A surface that mixes exposed hydrocarbon with charged groups poses a double problem for a binder, which must bury the nonpolar parts while replacing the water it strips from the polar ones. The site studied here, on the gammaproteobacterial sulfurtransferase complex subunit TusB, presented such a mixture across helices and loops. The binder was an antibody Fv. All structures and effects described below came from computation, and none was tested by experiment.

Target sequence: MILHTINKPAALRLCEKLIQADDQVILIEEGVYLANTDMPGEVSVICTDAMARGWDVGDVKQIDYAEFVSLTVQAEKVCNWF

Starting Fv: VH: EVQLVESGGGLVQPGGSLRLSCAASGFTFSSVAMSWVRQAPGKGLEWVSVILTNGNTYYADSVKGRFTISRHNSKNTLYLQMNSLRAEDTAVYYCARVRSSMDVWGQGTTVTVSS VL: DIVMTQSPSFLSASVGDRVTITCRASQGIYSTFAWYQQKPGKAPKLLIYAFVLLHSGVPSRFSGSGSGTEFTLTISSLQPEDFATYYCQQIGGMPRGTFGQGTKLEIK

In silico complex, binder last:
Amino acid sequence: MILHTINKPAALRLCEKLIQADDQVILIEEGVYLANTDMPGEVSVICTDAMARGWDVGDVKQIDYAEFVSLTVQAEKVCNWF
Amino acid sequence: EVQLVESGGGLVQPGGSLRLSCAASGFTFSSVAMSWVRQAPGKGLEWVSVILTNGNTYYADSVKGRFTISRHNSKNTLYLQMNSLRAEDTAVYYCARVRSSMDVWGQGTTVTVSS
Amino acid sequence: DIVMTQSPSFLSASVGDRVTITCRASQGIYSTFAWYQQKPGKAPKLLIYAFVLLHSGVPSRFSGSGSGTEFTLTISSLQPEDFATYYCQQIGGMPRGTFGQGTKLEIK
Repeated sequence: MILHTINKPAALRLCEKLIQADDQVILIEEGVYLANTDMPGEVSVICTDAMARGWDVGDVKQIDYAEFVSLTVQAEKVCNWF
Repeated sequence: EVQLVESGGGLVQPGGSLRLSCAASGFTFSSVAMSWVRQAPGKGLEWVSVILTNGNTYYADSVKGRFTISRHNSKNTLYLQMNSLRAEDTAVYYCARVRSSMDVWGQGTTVTVSS
Repeated sequence: DIVMTQSPSFLSASVGDRVTITCRASQGIYSTFAWYQQKPGKAPKLLIYAFVLLHSGVPSRFSGSGSGTEFTLTISSLQPEDFATYYCQQIGGMPRGTFGQGTKLEIK
């Protein structure tokens, strides 16, 4: 399982074809604006980043930074798309 | 097939009221924000209002206090209640699904405000 | 409040031309941004979302670029079906969705 972190909408251009269906995708910072779109992988959004930006994330799973750190420790590889 | 269909447009006198409806199908309506956008004859697009999945609403200054956006999630229907209508409200009114963009639009319903 | 200003407002070009339309924001756009195409009598159609991403089914001759306050839509080789009015939009700022005034593209 590969963990992908995306921090801005434009970064998806770099990675969308590289993300596998069972990979984890974490939307952080301005990446939260990609929530509730057609995204590859298993998508979660950092709750505090979505709240700080007032962005409507719909039904997308929300996680905190403690949960994000835990996922990072468990991942075989971590790819950051900034 | 994702579809949005507006209805309720028509001719109304200044100061009158009208309620627009937008029937949605082909997606989970309650999971997305919905918006109204209007276009006066020969003019550009003007954002009117949005309702978020949590029920919060936002309005353009030009309609604030006169228009009310609402949704009925179990009926998959978006509404726009328009009160105190003015000639400058004459436009085609579109409903749109809002995700990271307005990716689905209806065909529009025409509102004409004229004596 | 964020104001979006497109230039040019009107453009005449020939089939095969490279066309560039610019959208300038009065404040930096850090939420999200899109480009739309509208043909006469039709609803707008999404072209570019998230600043640079091509919407499904949009020809690859369309591209978006820019960040901050300046954004560009480029058509690399104009086709007859491309003449339309084009709108930029910021989404998620203040106000919650602001369109540019439009750029009408017609064939010479």

Binder residues are marked HC or LC for the heavy or light chain and numbered sequentially along each, rather than by an antibody convention. Unmarked residues belong to the target. In the starting model, the heavy chain met the loop residues N36, T37, D38, D56 and D59, largely through polar groups. The light chain covered P9, A10, L12, R13 and Y33 in the helices, and G54 and W55 in a loop. Each variant was built from and compared with the template, the best design up to that point.

With HC S100->Y + LC A50->M, the Fv was predicted to bind the target more loosely. HC S100 in CDR-H3 had rested against T37, while LC A50 in CDR-L2 had grazed P9, A10 and L34. The variant yielded no reliable bound structure. Crowding by the larger side chains was plausible, but neither mutation could be singled out, and the template was retained.

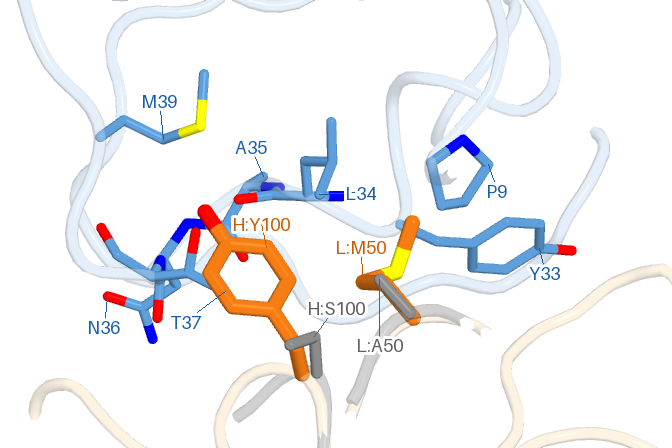
HC S100->Y + LC A50->M laid onto the template's pose near P9, Y33, L34 and T37, with old side chains in gray, new ones in orange and target residues in blue. Here and below, any dashes link polar atoms that lie close in one sampled model; the text goes by what most predictions agree on, which may be fewer bonds.

The combination LC S31->I + LC V52->Y was expected to weaken binding. The serine, in CDR-L1, had lain against Y33, and the valine, in CDR-L2, against A10 and R13. Both replacements added bulk where contact already existed, which may have kept the surfaces apart. The complex could not be modelled with confidence, and the pair was discarded.

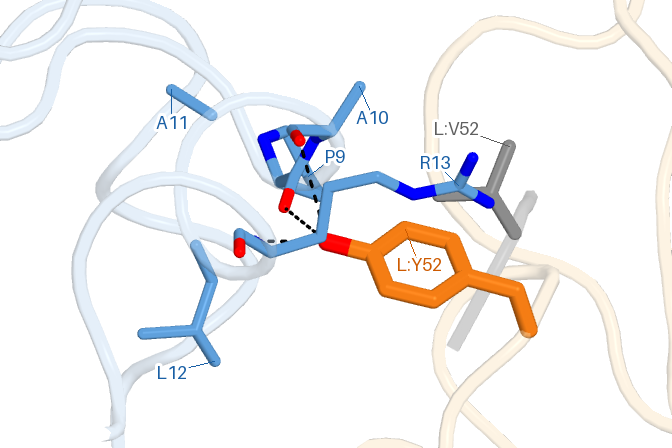
LC V52->Y beside target residues P9 to R13.

Predicted binding with LC G92->L worsened. This CDR-L3 glycine had made only marginal contact with W55, and the variant had no dependable pose. Leucine may have been too large for the space or restricted the backbone, so glycine was kept.

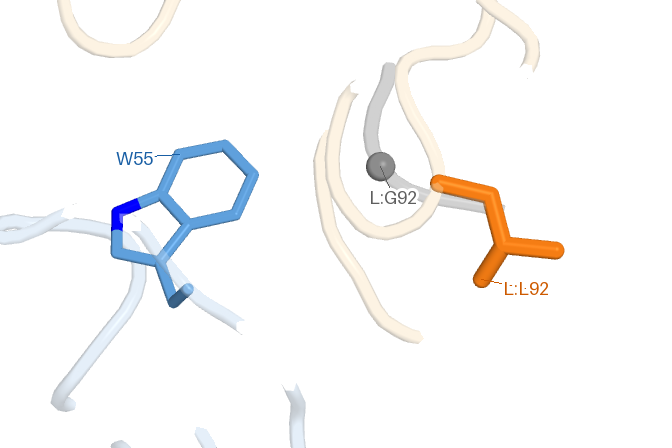
LC G92->L beside W55.

For LC T32->S, the model indicated impaired binding. The threonine, in CDR-L1, had brushed Y33 and W55, and serine differed only in lacking its methyl group. No trustworthy complex emerged, suggesting that the methyl helped to seat the loop against these rings despite the faint contact. Threonine was retained.

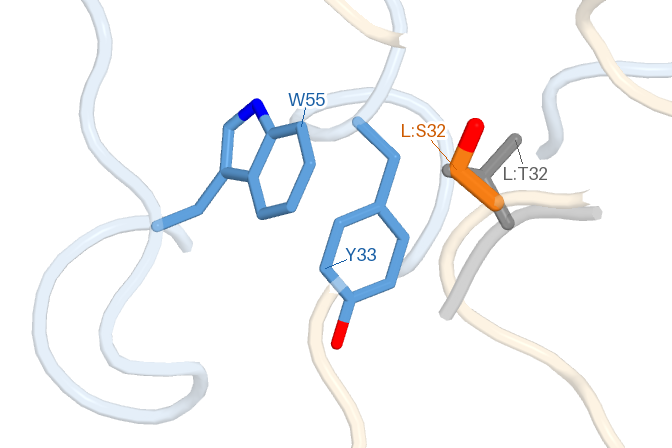
LC T32->S near Y33 and W55.

With LC Y30->N + LC G92->A, the Fv was predicted to bind much like the template. LC Y30 had skirted E30 and Y33, whereas the asparagine formed a backbone hydrogen bond with Y33. The alanine stayed at the edge of W55. LC T32 settled against Y33 and W55, but LC S31 lost its packing with Y33 and LC R96 its hydrogen bond to the G54 backbone. Gains and losses apparently balanced, and the template stood.

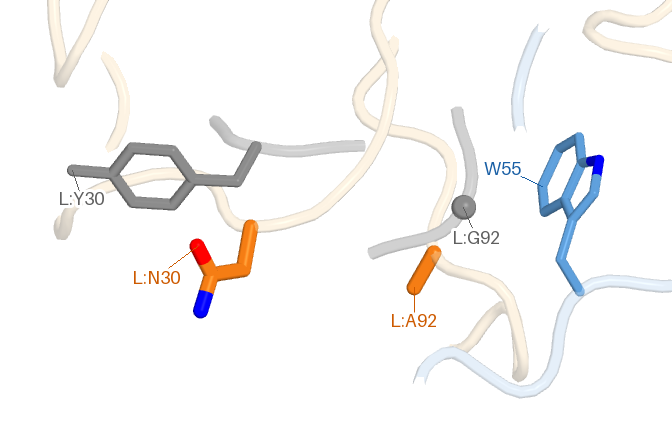
LC Y30->N + LC G92->A, shown with W55.

The pair HC V32->I + LC T32->R was expected to weaken binding. HC V32 in CDR-H1 had only grazed N36, and LC T32 lay beside Y33 and W55. Arginine brought a long, charged side chain to that aromatic patch and may have fitted poorly, although the isoleucine could also have contributed. No reliable pose was available to distinguish them, and neither was kept.

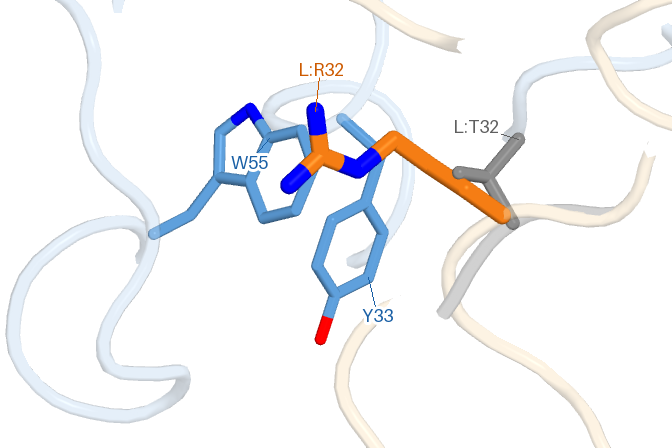
LC T32->R laid onto the template's pose near Y33 and W55.

Computed binding with HC L52->R + LC S31->Y worsened. HC L52 in CDR-H2 had leaned on D56, and LC S31 on Y33. In principle, arginine could have paired with the aspartate and tyrosine stacked with the ring, but the variant gave no credible complex to support either idea. Both were set aside.

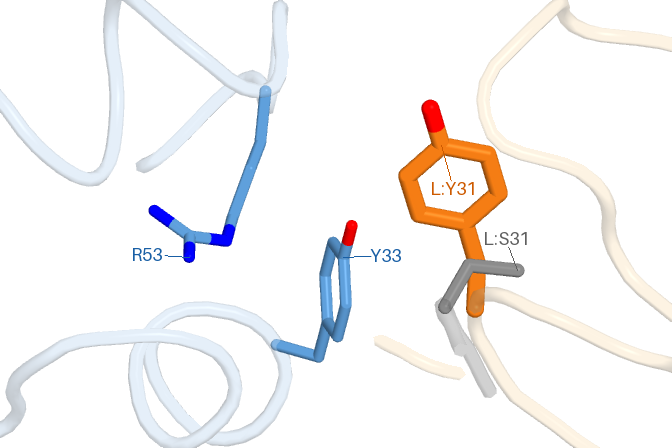
LC S31->Y near Y33 and R53.

For LC G93->P, the model indicated improved binding. The CDR-L3 glycine had had no steady contact with the target, whereas proline lightly met Y33, R53, G54 and W55. HC S100 gained a hydrogen bond to the Y33 backbone, and LC R96 lost its bond to G54. Because proline restricts backbone rotation, it may have held the loop in a shape suited to the site. This variant became the template.

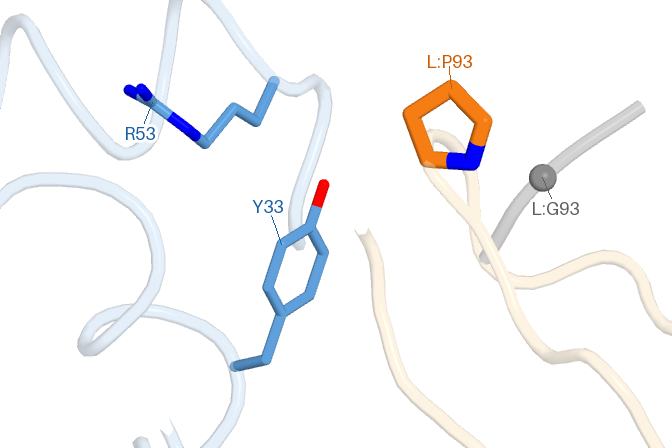
LC G93->P near Y33 and R53.

With LC T32->F, the Fv was predicted to bind far more loosely. Threonine now sat at the margins of P9, Y33 and W55, and its replacement left no dependable bound structure. Since the smaller serine had also fared poorly, the position seemed to need a closely matched size, which an aromatic ring exceeded. The mutation was dropped.

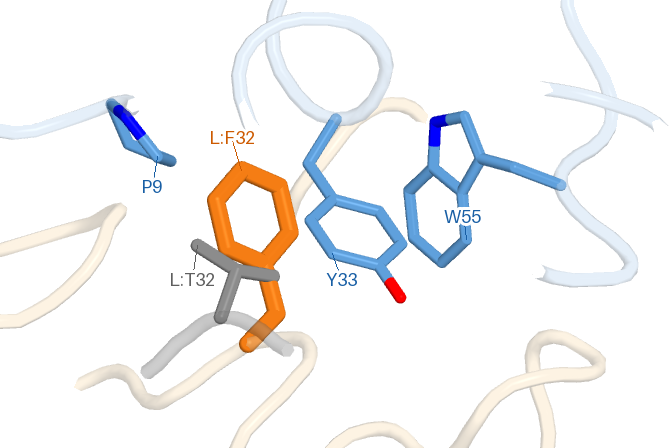
LC T32->F among P9, Y33 and W55.

The mutation HC S31->I was expected to weaken binding greatly. This CDR-H1 serine had made a backbone hydrogen bond with N36 and lain against D59. The variant could not be placed reliably on the target. A branched hydrocarbon was probably a poor neighbour for the carboxylate, which a hydroxyl can help to solvate, and serine was retained.

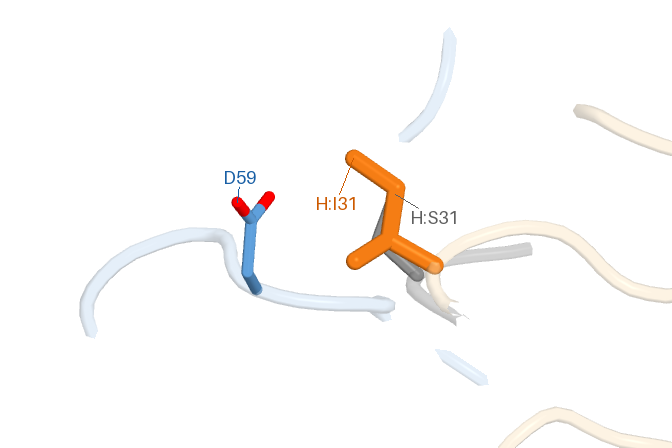
HC S31->I beside D59.

Predicted binding with HC L52->W + HC N54->S improved. Leucine had contacted only D56, whereas tryptophan extended across G54, W55 and D56. Its flat indole would suit a loop in which glycine leaves the backbone exposed. Neither asparagine nor serine at HC position 54, also in CDR-H2, engaged the target steadily. The contacts thus pointed to tryptophan, but its effect was not isolated, and both mutations entered the template.

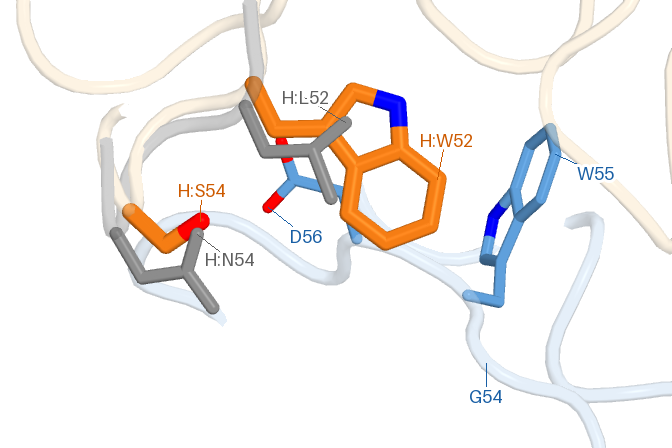
HC L52->W + HC N54->S alongside G54, W55 and D56.

For LC F51->Y, the model indicated severely impaired binding. The CDR-L2 phenylalanine had rested on P9, but tyrosine met A10 instead, and HC S100 lost its hydrogen bond to Y33. The added hydroxyl may have been hard to accommodate on this nonpolar patch, displacing the ring and disturbing the wider interface. Phenylalanine was kept.

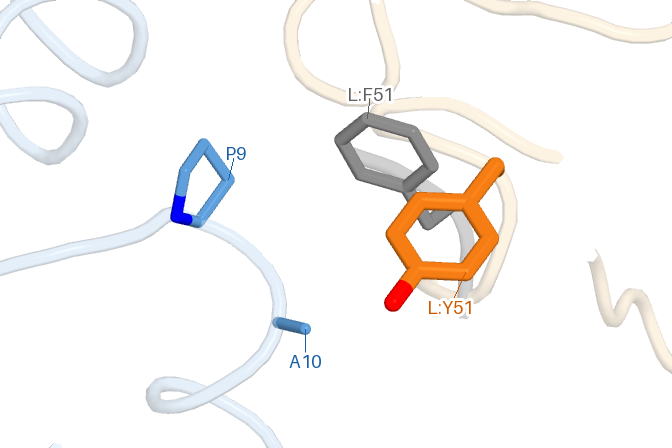
LC F51->Y beside P9 and A10.

With HC R99->T, the Fv was predicted to bind more loosely. The CDR-H3 arginine had formed a salt bridge with D38, hydrogen-bonded to the N36 backbone and lain along N36 and T37. Short, uncharged threonine kept only the packing against N36. The bonds from HC S31 to N36 and from HC S100 to Y33 also disappeared. T37 gained a hydrogen bond from HC S100 and contact with LC Y49, but these apparently did not compensate, and arginine stayed.

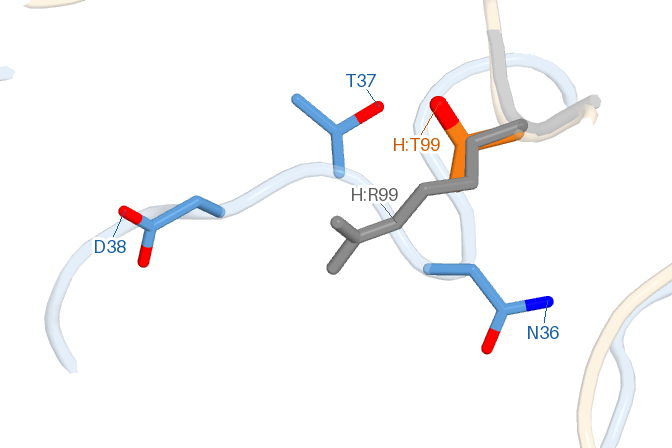
HC R99->T near N36, T37 and D38.

The mutation LC P95->M was expected to strengthen binding greatly. This CDR-L3 proline had made no steady contact, whereas methionine reached W55 and D56. In addition, LC M94 formed a backbone-to-backbone hydrogen bond with G54, and LC T32 closed against W55. The flexible, polarizable side chain was well suited to an indole, and removing proline may also have let the neighbouring backbone adjust. The variant was adopted as the template.

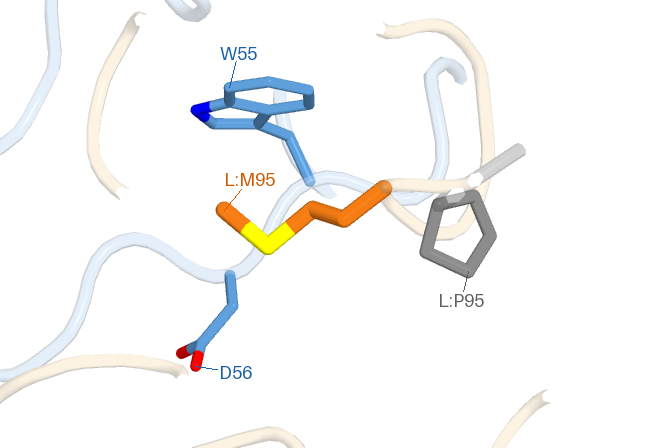
LC P95->M beside W55 and D56.

Computed binding with LC T32->L + LC A50->M worsened sharply. Threonine had by now been resting on W55 and alanine on P9. Leucine spread over P9, Y33 and W55, and methionine reached L12, L34 and T37, which HC S100 also contacted. However, HC R99 and HC S100 lost their hydrogen bonds to the N36 and Y33 backbones, and LC F51 left P9. The added bulk seemed to have bought nonpolar contact at the expense of the existing fit, and the pair was rejected.

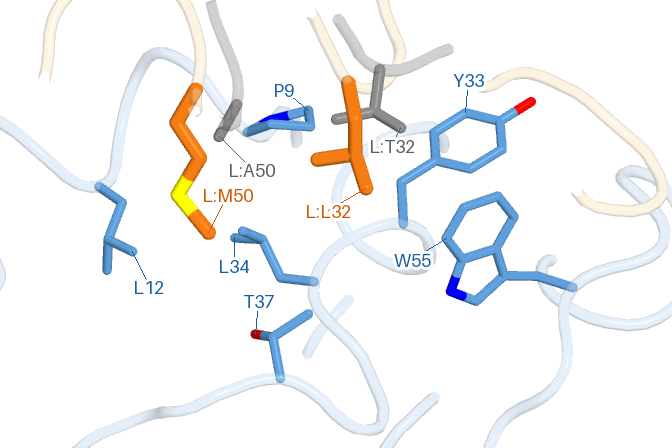
LC T32->L + LC A50->M among P9, L12, Y33, L34, T37 and W55.

For LC L53->V + LC G92->D, the model indicated impaired binding. Valine preserved the CDR-L2 contacts with L12 and R13, and LC Y49 also reached L12. Aspartate, like glycine, only skimmed W55. However, LC T32 lost its packing with W55, and LC M94 both its packing and its hydrogen bond with G54. The location of these losses suggested that aspartate had disturbed CDR-L3, though valine could not be excluded. The template was unchanged.

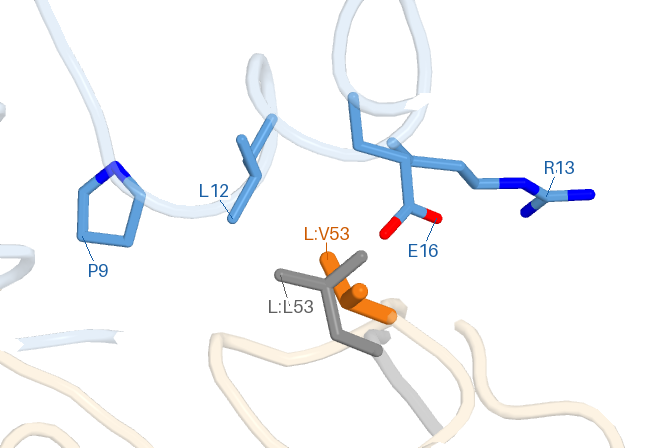
LC L53->V near P9, L12, R13 and E16.

With LC Y30->N alone, the Fv was predicted to bind about as tightly as the template. Both residues made only glancing contact with E30 and Y33, and the backbone hydrogen bond seen earlier with asparagine did not recur. This CDR-L1 side chain appeared to be peripheral, and tyrosine was left in place.

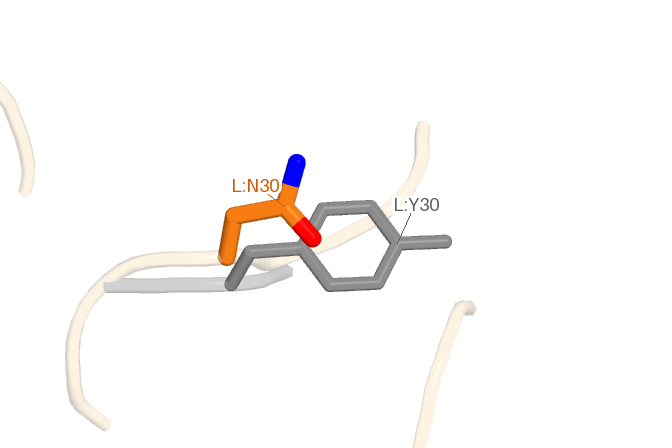
LC Y30->N, with no target residue close enough to be drawn.

The combination HC T53->Y + HC S100->Y was expected to weaken binding greatly. HC T53 in CDR-H2 had lain against D56 and held it through backbone and side-chain hydrogen bonds, while HC S100 had bonded to the Y33 backbone. No reliable complex was obtained. Tyrosine places its hydroxyl much farther from the main chain and probably could not reproduce these short-range interactions. The separate effects were unresolved, and neither mutation was kept.

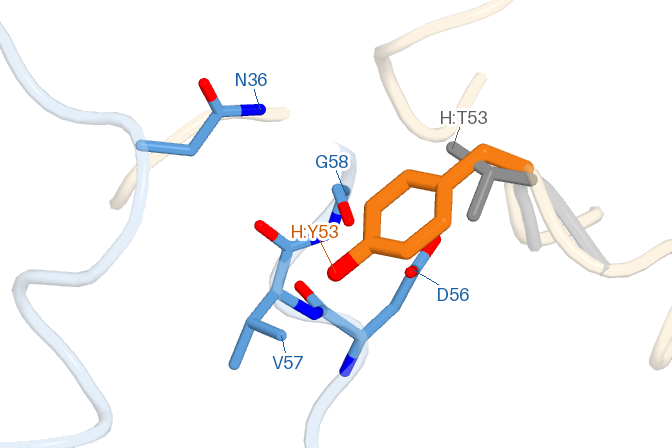
HC T53->Y laid onto the template's pose near N36, D56, V57 and G58.

The best design overall carried HC L52->W + HC N54->S + LC G93->P + LC P95->M. It was predicted to bind far better than the starting Fv, with a confidently modelled interface.

Final Fv: VH: EVQLVESGGGLVQPGGSLRLSCAASGFTFSSVAMSWVRQAPGKGLEWVSVIWTSGNTYYADSVKGRFTISRHNSKNTLYLQMNSLRAEDTAVYYCARVRSSMDVWGQGTTVTVSS VL: DIVMTQSPSFLSASVGDRVTITCRASQGIYSTFAWYQQKPGKAPKLLIYAFVLLHSGVPSRFSGSGSGTEFTLTISSLQPEDFATYYCQQIGPMMRGTFGQGTKLEIK

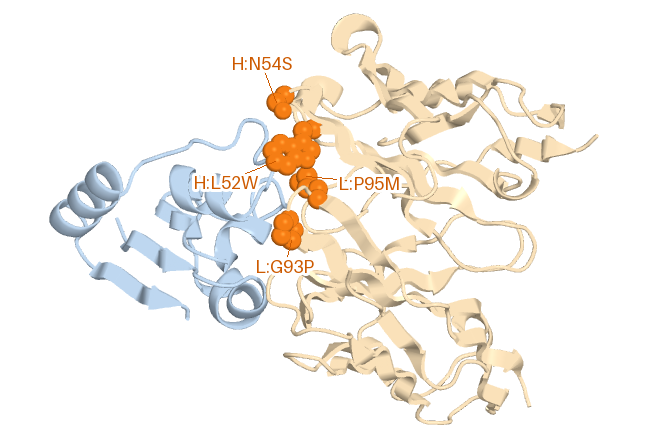
The final complex, with the target in pale blue, the binder in pale orange and the side chains that differ from the start as orange spheres.

Taken together, the predictions favored fuller coverage of the loop from G54 to D56, with methionine at LC 95, tryptophan at HC 52 (tested only alongside serine at HC 54) and a proline at LC 93 that may have shaped CDR-L3. On the polar side, they favored arginine at HC 99 for D38 and N36, and small hydroxyl-bearing residues at HC 31, HC 53 and HC 100 for D59, D56 and the Y33 backbone. The helical patch from P9 to R13 was best served by the original nonpolar LC A50, LC F51, LC V52 and LC L53, and the rings of Y33 and W55 by compact LC S31 and LC T32, with LC I91 alongside.

The predictions disfavored a hydroxyl on the LC 51 ring, a branched hydrocarbon at HC 31, loss of the HC 99 arginine, any tested replacement of LC T32, and variants with more than alanine at LC 92. Added bulk was favored where it reached more of the W55 loop, and disfavored where it seemed to crowd small residues already fitted to the target.